Designing a nanobody against a DUF721 domain-containing protein

A tryptophan on a β-strand is the most distinctive residue of this site, the only aromatic among glutamates, lysines and mostly small side chains. The target is a DUF721 domain-containing protein from the Bacteroidota/Chlorobiota group, and the binder is a nanobody (VHH). All structures and binding effects described here are computed predictions, not measurements.

Target sequence: MPADGPRPLGEVLKEVIDELGVQEEVDEARVVETWASLAGEKINSVTESAWMKGSTLYVKITSAAWRQELHMNRRKWRDRLNGALEAELVDEIVFR

Starting nanobody: QVQLVESGGGLVQPGGSLRLSCAASGFISRILYMGWYRQAPGKQRELVARFINDGSTIYADSVKGRFTISGDNAKNTVYLQMNSLKPEDTAVYYCNALIITGGSERLPVLYWGQGTQVTVSS

This is the structural model for those sequences.
């Protein structure tokens, strides 16, 4: 079984997601995990949750100041996210 | 709605032990993974350990052999047993989890806890 050696974090997550067996749920899980990886420590420290609905990524932000900053840059974040995904999975990011 | 609640942090001497818990509550269909990150002052948040629903585990190199992650599926809870603690383990420890929510629309949602402080000091 190929799971015995050191495993990159993204590879392990992909294996768990692929086992779900439903492509829509797999793509949605990939998006939210990829967002968390790109967002980095500062944004994650003010993030309560993240999820996809349709083609929109929702991110619940606990800081009003951070929410406004993220909103102002939402299209840049979307483009970076789709770039990292190597797919146009996200049409819009909503920071709540 | 789902919430993650961490507990078990505190002050301990070098060489001591602590056990952290993270319980997920709310409308949960399935937990894909739960795990722990930590953030020391002035440093970036780093993965410490992850428990995946297939039974596999991941550890940062800095904690291998000292920390053990385990899960209790009946309680939607993950535990981090931290042995042989060192001052460099001092940090806020955050639980996170990727969870498919229950109810009418099942969505994979990534959650973060609020953190629990671990301080290792003589």
């Amino acid at each position: 079984m190929p799971a015995d050696g050191p495993r990159p974090l993204g590879e392990v997550l992909k294996e768990v997601i692929d086992e779900l067996g439903v492509q829509e749920e797999v793509d949605e899980a990939r998006v939210v995990e990829t967002w968390a990886s790109l967002a980095g420590e500062k944004i994650n420290s003010v993030t309560e949750s993240a999820w996809m609905k349709g083609s929109t990524l929702y991110v619940k932000i606990t800081s009003a100041a951070w929410r406004q900053e993220l909103h102002m840059n939402r299209r840049k974040w979307r483009d970076r996210l789709n770039g990292a995904l190597e797919a146009e999975l996200v049409d819009e990011i909503v920071f709540r | 709605q789902v919430q993650l609640v961490e507990s078990g942090g505190g002050l301990v001497q070098p060489g001591g032990s602590l056990r952290l818990s993270c319980a997920a509550s709310g409308f949960i269909s399935r937990i894909l993974y739960m795990g722990w990150y930590r953030q020391a002052p002035g440093k970036q948040r780093e993965l410490v350990a992850r428990f995946i629903n297939d039974g596999s585990t991941i550890y940062a190199d800095s904690v291998k052999g000292r920390f053990t992650i385990s899960g209790d599926n009946a309680k939607n809870t993950v535990y981090l047993q931290m042995n042989s603690l060192k001052p460099e383990d001092t940090a806020v420890y955050y639980c996170n989890a990727l969870i498919i929510t229950g109810g009418s629309e099942r969505l994979p949602v990534l959650y973060w806890g609020q953190g629990t402080q671990v301080t290792v000091s003589s």

Numbering is sequential along each chain and follows no antibody scheme. At the start, binder L110 and W112 form backbone hydrogen bonds with target A50 and E48, while binder V109 rests on the tryptophan, target W51. CDR1 lies against a stretch of the target from V16 to E33, and the framework meets target E41 and N44. Each design is built on, and compared with, the best so far, called the reference.

1. For L32R, I100P and Y111G together, predicted binding to the target is far lower. In the reference, binder L32 in CDR1 and I100 in CDR3 both touch target L20, with L32 also reaching V16, and binder Y111 lies on target S49. The variant cannot be placed reliably. A charge on that nonpolar patch or a proline in the loop could be responsible, but the three effects cannot be separated.

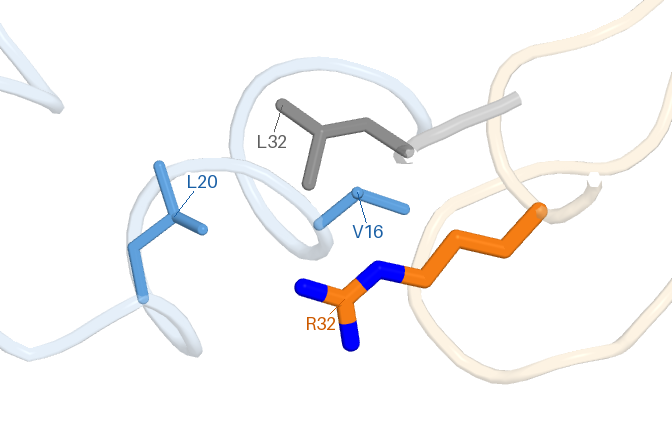
L32R overlaid on the reference pose near target V16 and L20, with the old side chain gray, the new one orange and target residues blue. Here and below, any dashes link polar atoms that lie close in one sampled model; only those that persist from model to model count as bonds in the text.

2. If D54L is introduced, the predicted verdict for binding is impairment. Binder D54, in CDR2, sits close to the like charge of target E19. Removing that repulsion might seem helpful, yet the leucine variant has no dependable pose, and the contacts do not explain why.

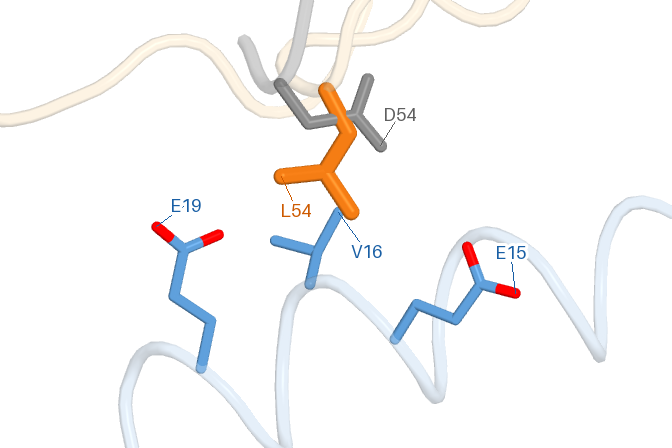
D54L beside target E15, V16 and E19.

3. With L98V, I100P, R106I and L110F, modelled engagement with the target fades sharply. All four lie in CDR3, where L98 grazes target A29 and V32, I100 meets target L20, R106 brushes target E25, and L110 rests on target V32. No convincing complex emerges. The proline may distort the loop, although it is not tested alone.

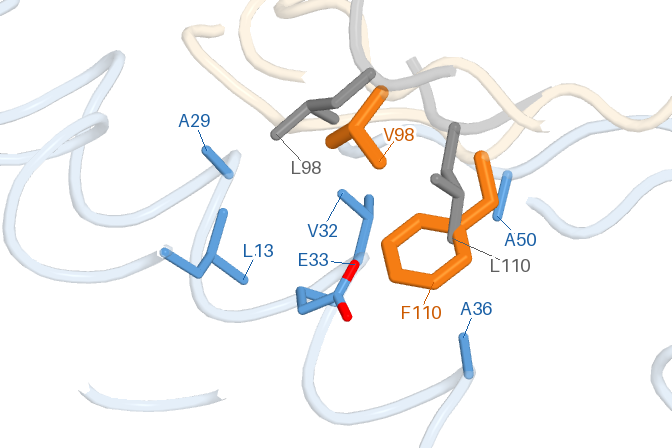
L110F and L98V overlaid on the reference pose near target A29, V32, E33 and A36.

4. The computed outcome of L98I, R106Q, L110P and Y111A is a loss of engagement. Binder L98 and R106 make only marginal contacts in the reference, whereas L110 and Y111 lie along the target strand at A50 and S49. The new pose is uncertain. Proline lacks a backbone NH and suits strands poorly, so L110P is a plausible suspect among the four.

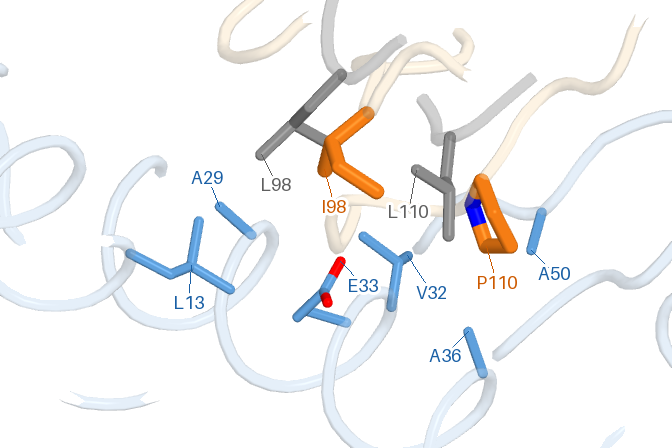
L110P and L98I overlaid on the reference pose near target A29, V32 and A50.

5. For L107F, L110F and Y111H, predicted binding is lower. In the reference CDR3, L107 only skims target E28, W51 and M52, while L110 and Y111 sit on target V32 and S49. Two leucines become bulkier and a tyrosine shrinks, but without a trustworthy pose the loss cannot be assigned to any of them.

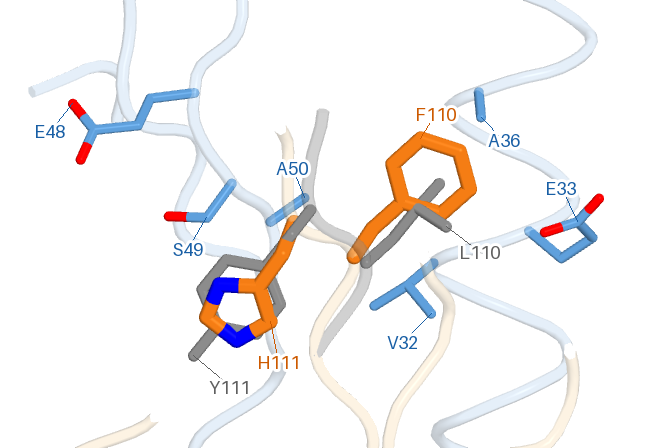
L110F and Y111H with target V32, A36, S49 and A50.

6. If R30H, I52V, P108I and V109T are introduced, the predicted verdict is improvement. Binder residue 30, in CDR1, trades a salt bridge with target E25 for packing against L20. In CDR2, V52 reaches target V12, where isoleucine had no lasting contact. In CDR3, I108 covers target E25 and A29 instead of proline's E28 and A29, and T109 stays on target W51. Binder Y33, R45 and N53 gain packing on target L9, E41 and V16 respectively, while binder L32 leaves target L20. Broader packing may explain the gain, and this design becomes the reference.

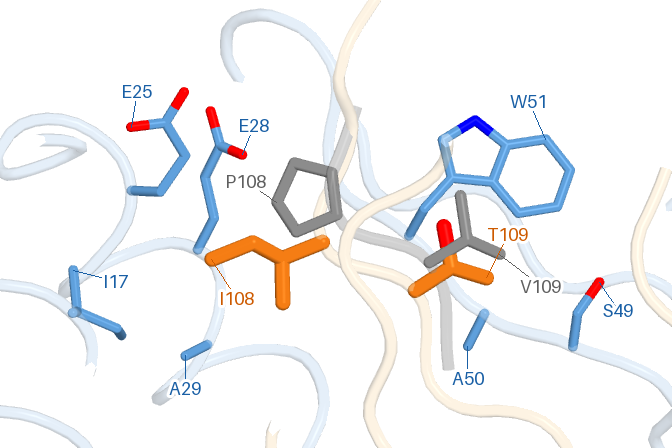
P108I and V109T with target E25, E28, A29 and W51.

7. The Y33E variant's engagement with the target is expected to fade. Binder Y33, in CDR1, lies against target L9, L13 and E33 and hydrogen-bonds to that glutamate. The variant finds no clear pose, probably because it removes both the ring and the hydrogen-bond donor and sets one acid against another.

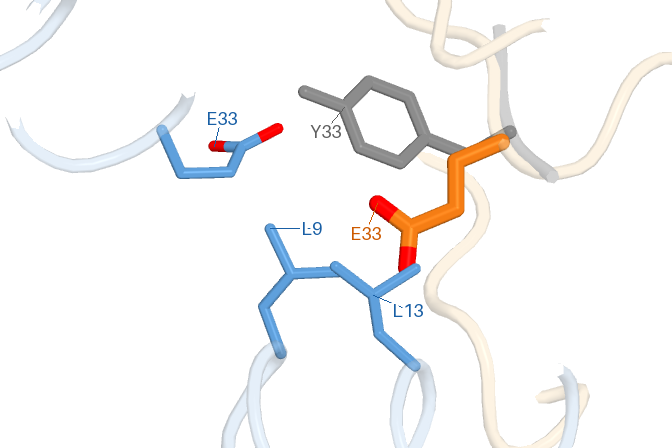
Y33E overlaid on the reference pose near target L9, L13 and E33.

8. The predicted outcome of R50K, V52R, L98T and L107I is a large loss. Binder R50 and V52 in CDR2 and L98 and L107 in CDR3 contact target L9, V12, L13 and W51 respectively. These partners are all hydrophobic, so the new arginine and threonine may be poor matches, though no reliable structure shows this.

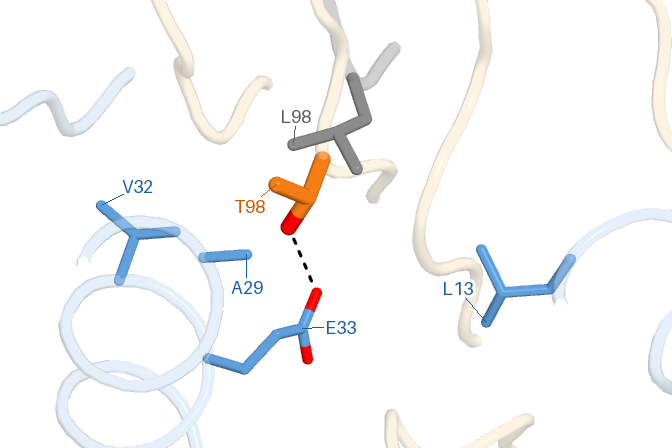
L98T among target L13, A29, V32 and E33.

9. For H30M, R50M and L110G, computed binding is much lower. Binder H30, R50 and L110 rest on target L20, L9 and V32 in the reference, and the variant's placement is unresolved. Glycine leaves nothing to cover target V32 and may loosen the backbone that pairs with target A50, though the methionines could also contribute.

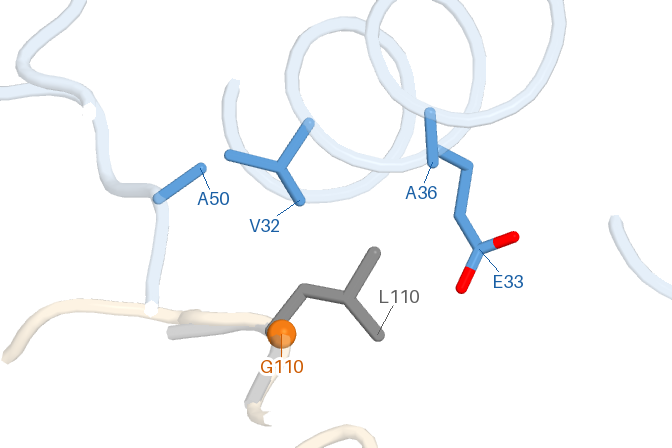
L110G overlaid on the reference pose near target V32, A36 and A50.

10. If D54Q is introduced, the predicted verdict is essentially no change, and the reference stays. Binder D54 now touches target V16, whereas glutamine holds no stable contact, so that packing appears dispensable. Taken with design 2, this suggests that the position tolerates polar side chains better than leucine, although the two backgrounds differ.

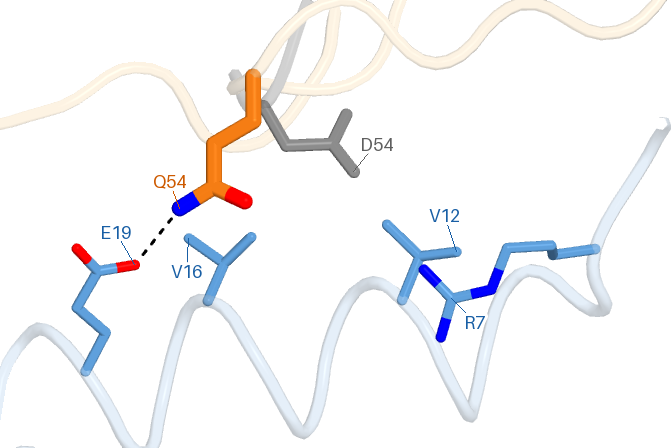
D54Q with target R7, V12, V16 and E19.

11. The H30R variant's modelled engagement remains about steady, and the mutation is not kept. The restored arginine gives up histidine's contact with target L20 without recovering its salt bridge. The pose shifts, taking binder Y33 off target L9 and L13 and binder R50 off target L9. The gain in design 6 therefore probably comes from among its other mutations.

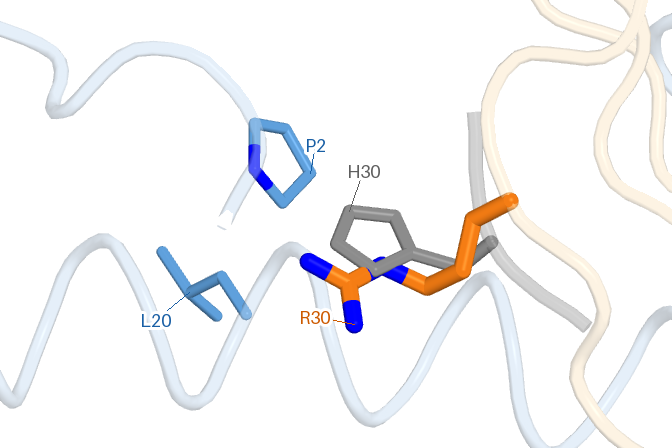
H30R with target P2 and L20.

12. The predicted outcome of H30S for engagement is an improvement. Where histidine leaned on target L20, serine hydrogen-bonds to target E19. The pose shifts, bringing binder L32 against E19 too, while binder Y33 and R50 lose the same contacts as in design 11. A small hydroxyl side chain may let CDR1 settle beside this glutamate. S30 is carried forward.

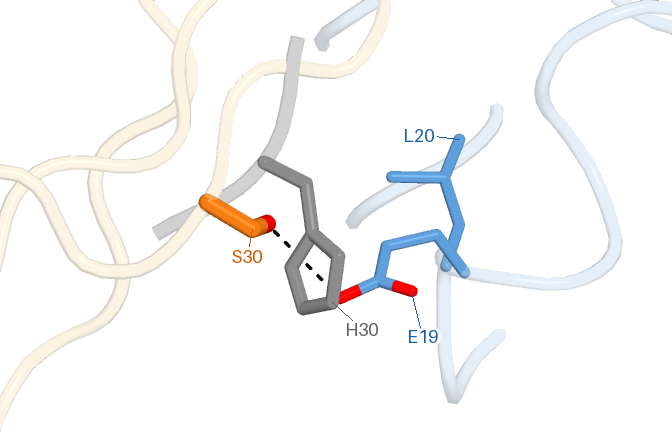
H30S beside target E19 and L20.

13. For Y33V, L98I, E105D and Y111Q, predicted binding is far lower. In the reference, binder Y33 hydrogen-bonds to target E33, binder E105 forms a salt bridge with target K53, binder Y111 touches target S49, and binder L98 scarcely reaches the helix. The variant has no credible pose. Valine cannot make the side-chain hydrogen bond and aspartate may fall short of the lysine, but neither effect is isolated.

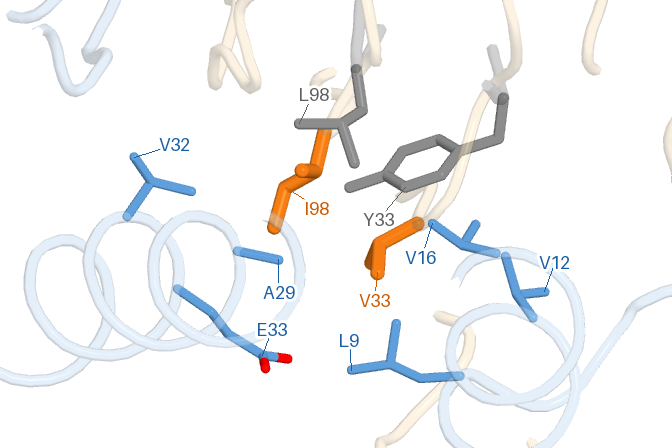
L98I and Y33V with target V16, A29, V32 and E33.

14. If L110F is introduced alone, the computed verdict for binding is improvement. Phenylalanine keeps leucine's contact with target V32 and the backbone bond to A50, and extends to target E33 and A36. Binder L107 also settles onto target W51. The larger ring appears to cover this helix face more fully, and it joins the reference. The same mutation is present in designs 3 and 5, where its companions or the earlier background presumably mask its value.

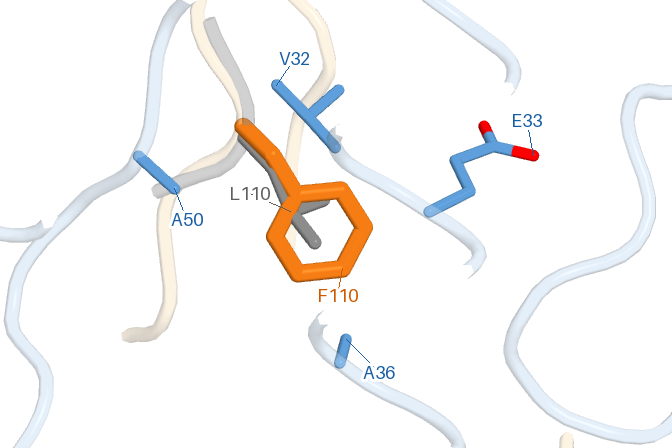
L110F with target V32, E33, A36 and A50.

15. With L32W, R106N and L107I, engagement is expected to fade greatly. In the reference, binder L32 contacts target E19, binder R106 now forms a salt bridge with target E25, and binder L107 lies on target W51. No well-defined complex results. Losing the positive charge is one likely cause, and tryptophan's bulk or isoleucine's branching may add to it.

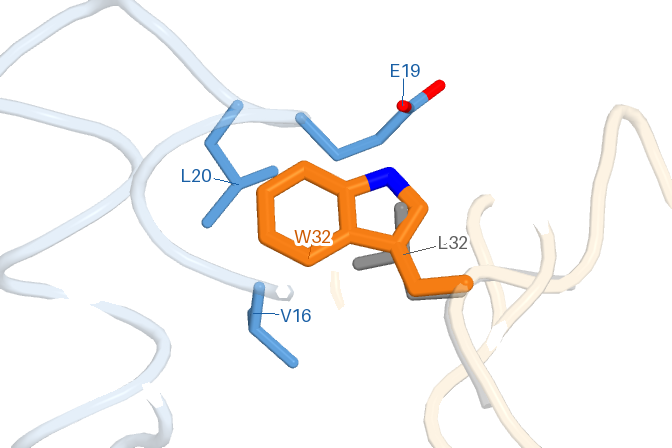
L32W overlaid on the reference pose near target V16, E19 and L20.

16. The predicted outcome of S104D, T109V and Y111G is an improvement, and all three CDR3 mutations are kept. Binder residue 104 has no persistent contact before or after, valine replaces threonine against target W51, and glycine only skims target E48 and S49, where tyrosine rested on S49. Nonpolar valine may suit the indole ring better, but the contacts do not clearly explain the gain. The binder's Y111 ring is evidently dispensable here.

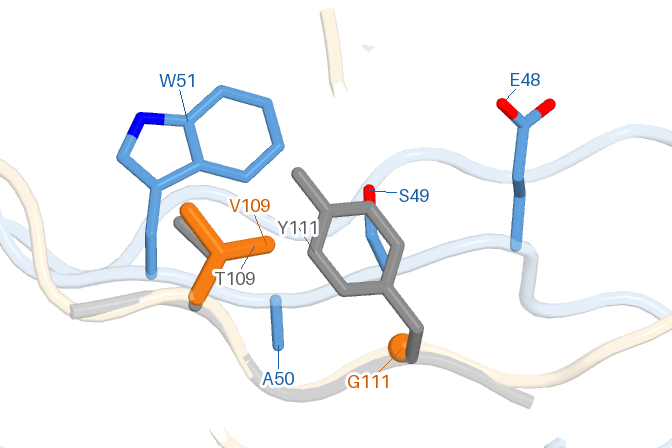
T109V and Y111G along target E48, S49, A50 and W51.

17. For R106H, predicted binding to the target is far lower, so the reference stands. Arginine's salt bridge with target E25 disappears, histidine finds no lasting partner, and binder L107 comes off target W51. Histidine is shorter and mostly neutral, so it probably cannot supply a charge pair that also steadies the neighbouring part of CDR3.

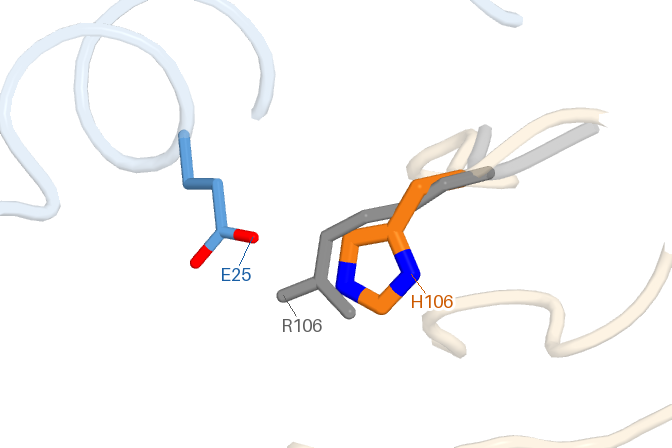
R106H beside target E25.

The best design overall is design 16, which differs from the start by R30S, I52V, S104D, P108I, L110F and Y111G. It is predicted to bind far better than the starting nanobody, and its interface is modelled with confidence.

Final nanobody: QVQLVESGGGLVQPGGSLRLSCAASGFISSILYMGWYRQAPGKQRELVARFVNDGSTIYADSVKGRFTISGDNAKNTVYLQMNSLKPEDTAVYYCNALIITGGDERLIVFGWGQGTQVTVSS

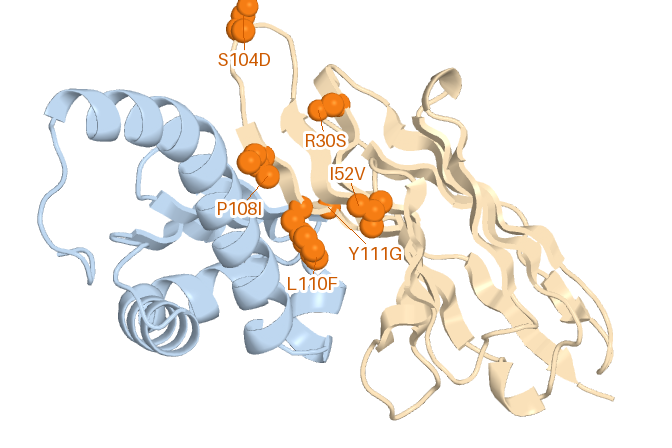
The final complex, with the target pale blue, the binder pale orange and the side chains that differ from the start as orange spheres.

The predictions favor a binder whose CDR3 runs along the target's strand while covering the adjacent helix. Binder F110 and W112 pair through their backbones with target A50 and E48, and the F110 ring spreads over target V32, E33 and A36. Aliphatic side chains at binder 107 and 109 cover target W51, and another at 108 lies against target E25. Complementary charges surround this core: binder R106 with target E25, binder E105 with target K53, and binder R45 with target E41. Of these pairs, only the first is probed by a single mutation. In CDR1, the models favor tyrosine at 33 as a hydrogen-bond partner for target E33, and a small serine over histidine at 30.

The clearest things to avoid in the binder, according to single-mutation predictions, are histidine in place of arginine at 106, glutamate at 33 and leucine at 54. Proline at 100 and proline or glycine at 110 also look unfavorable, but they appear only alongside other mutations, so the case against them is less certain.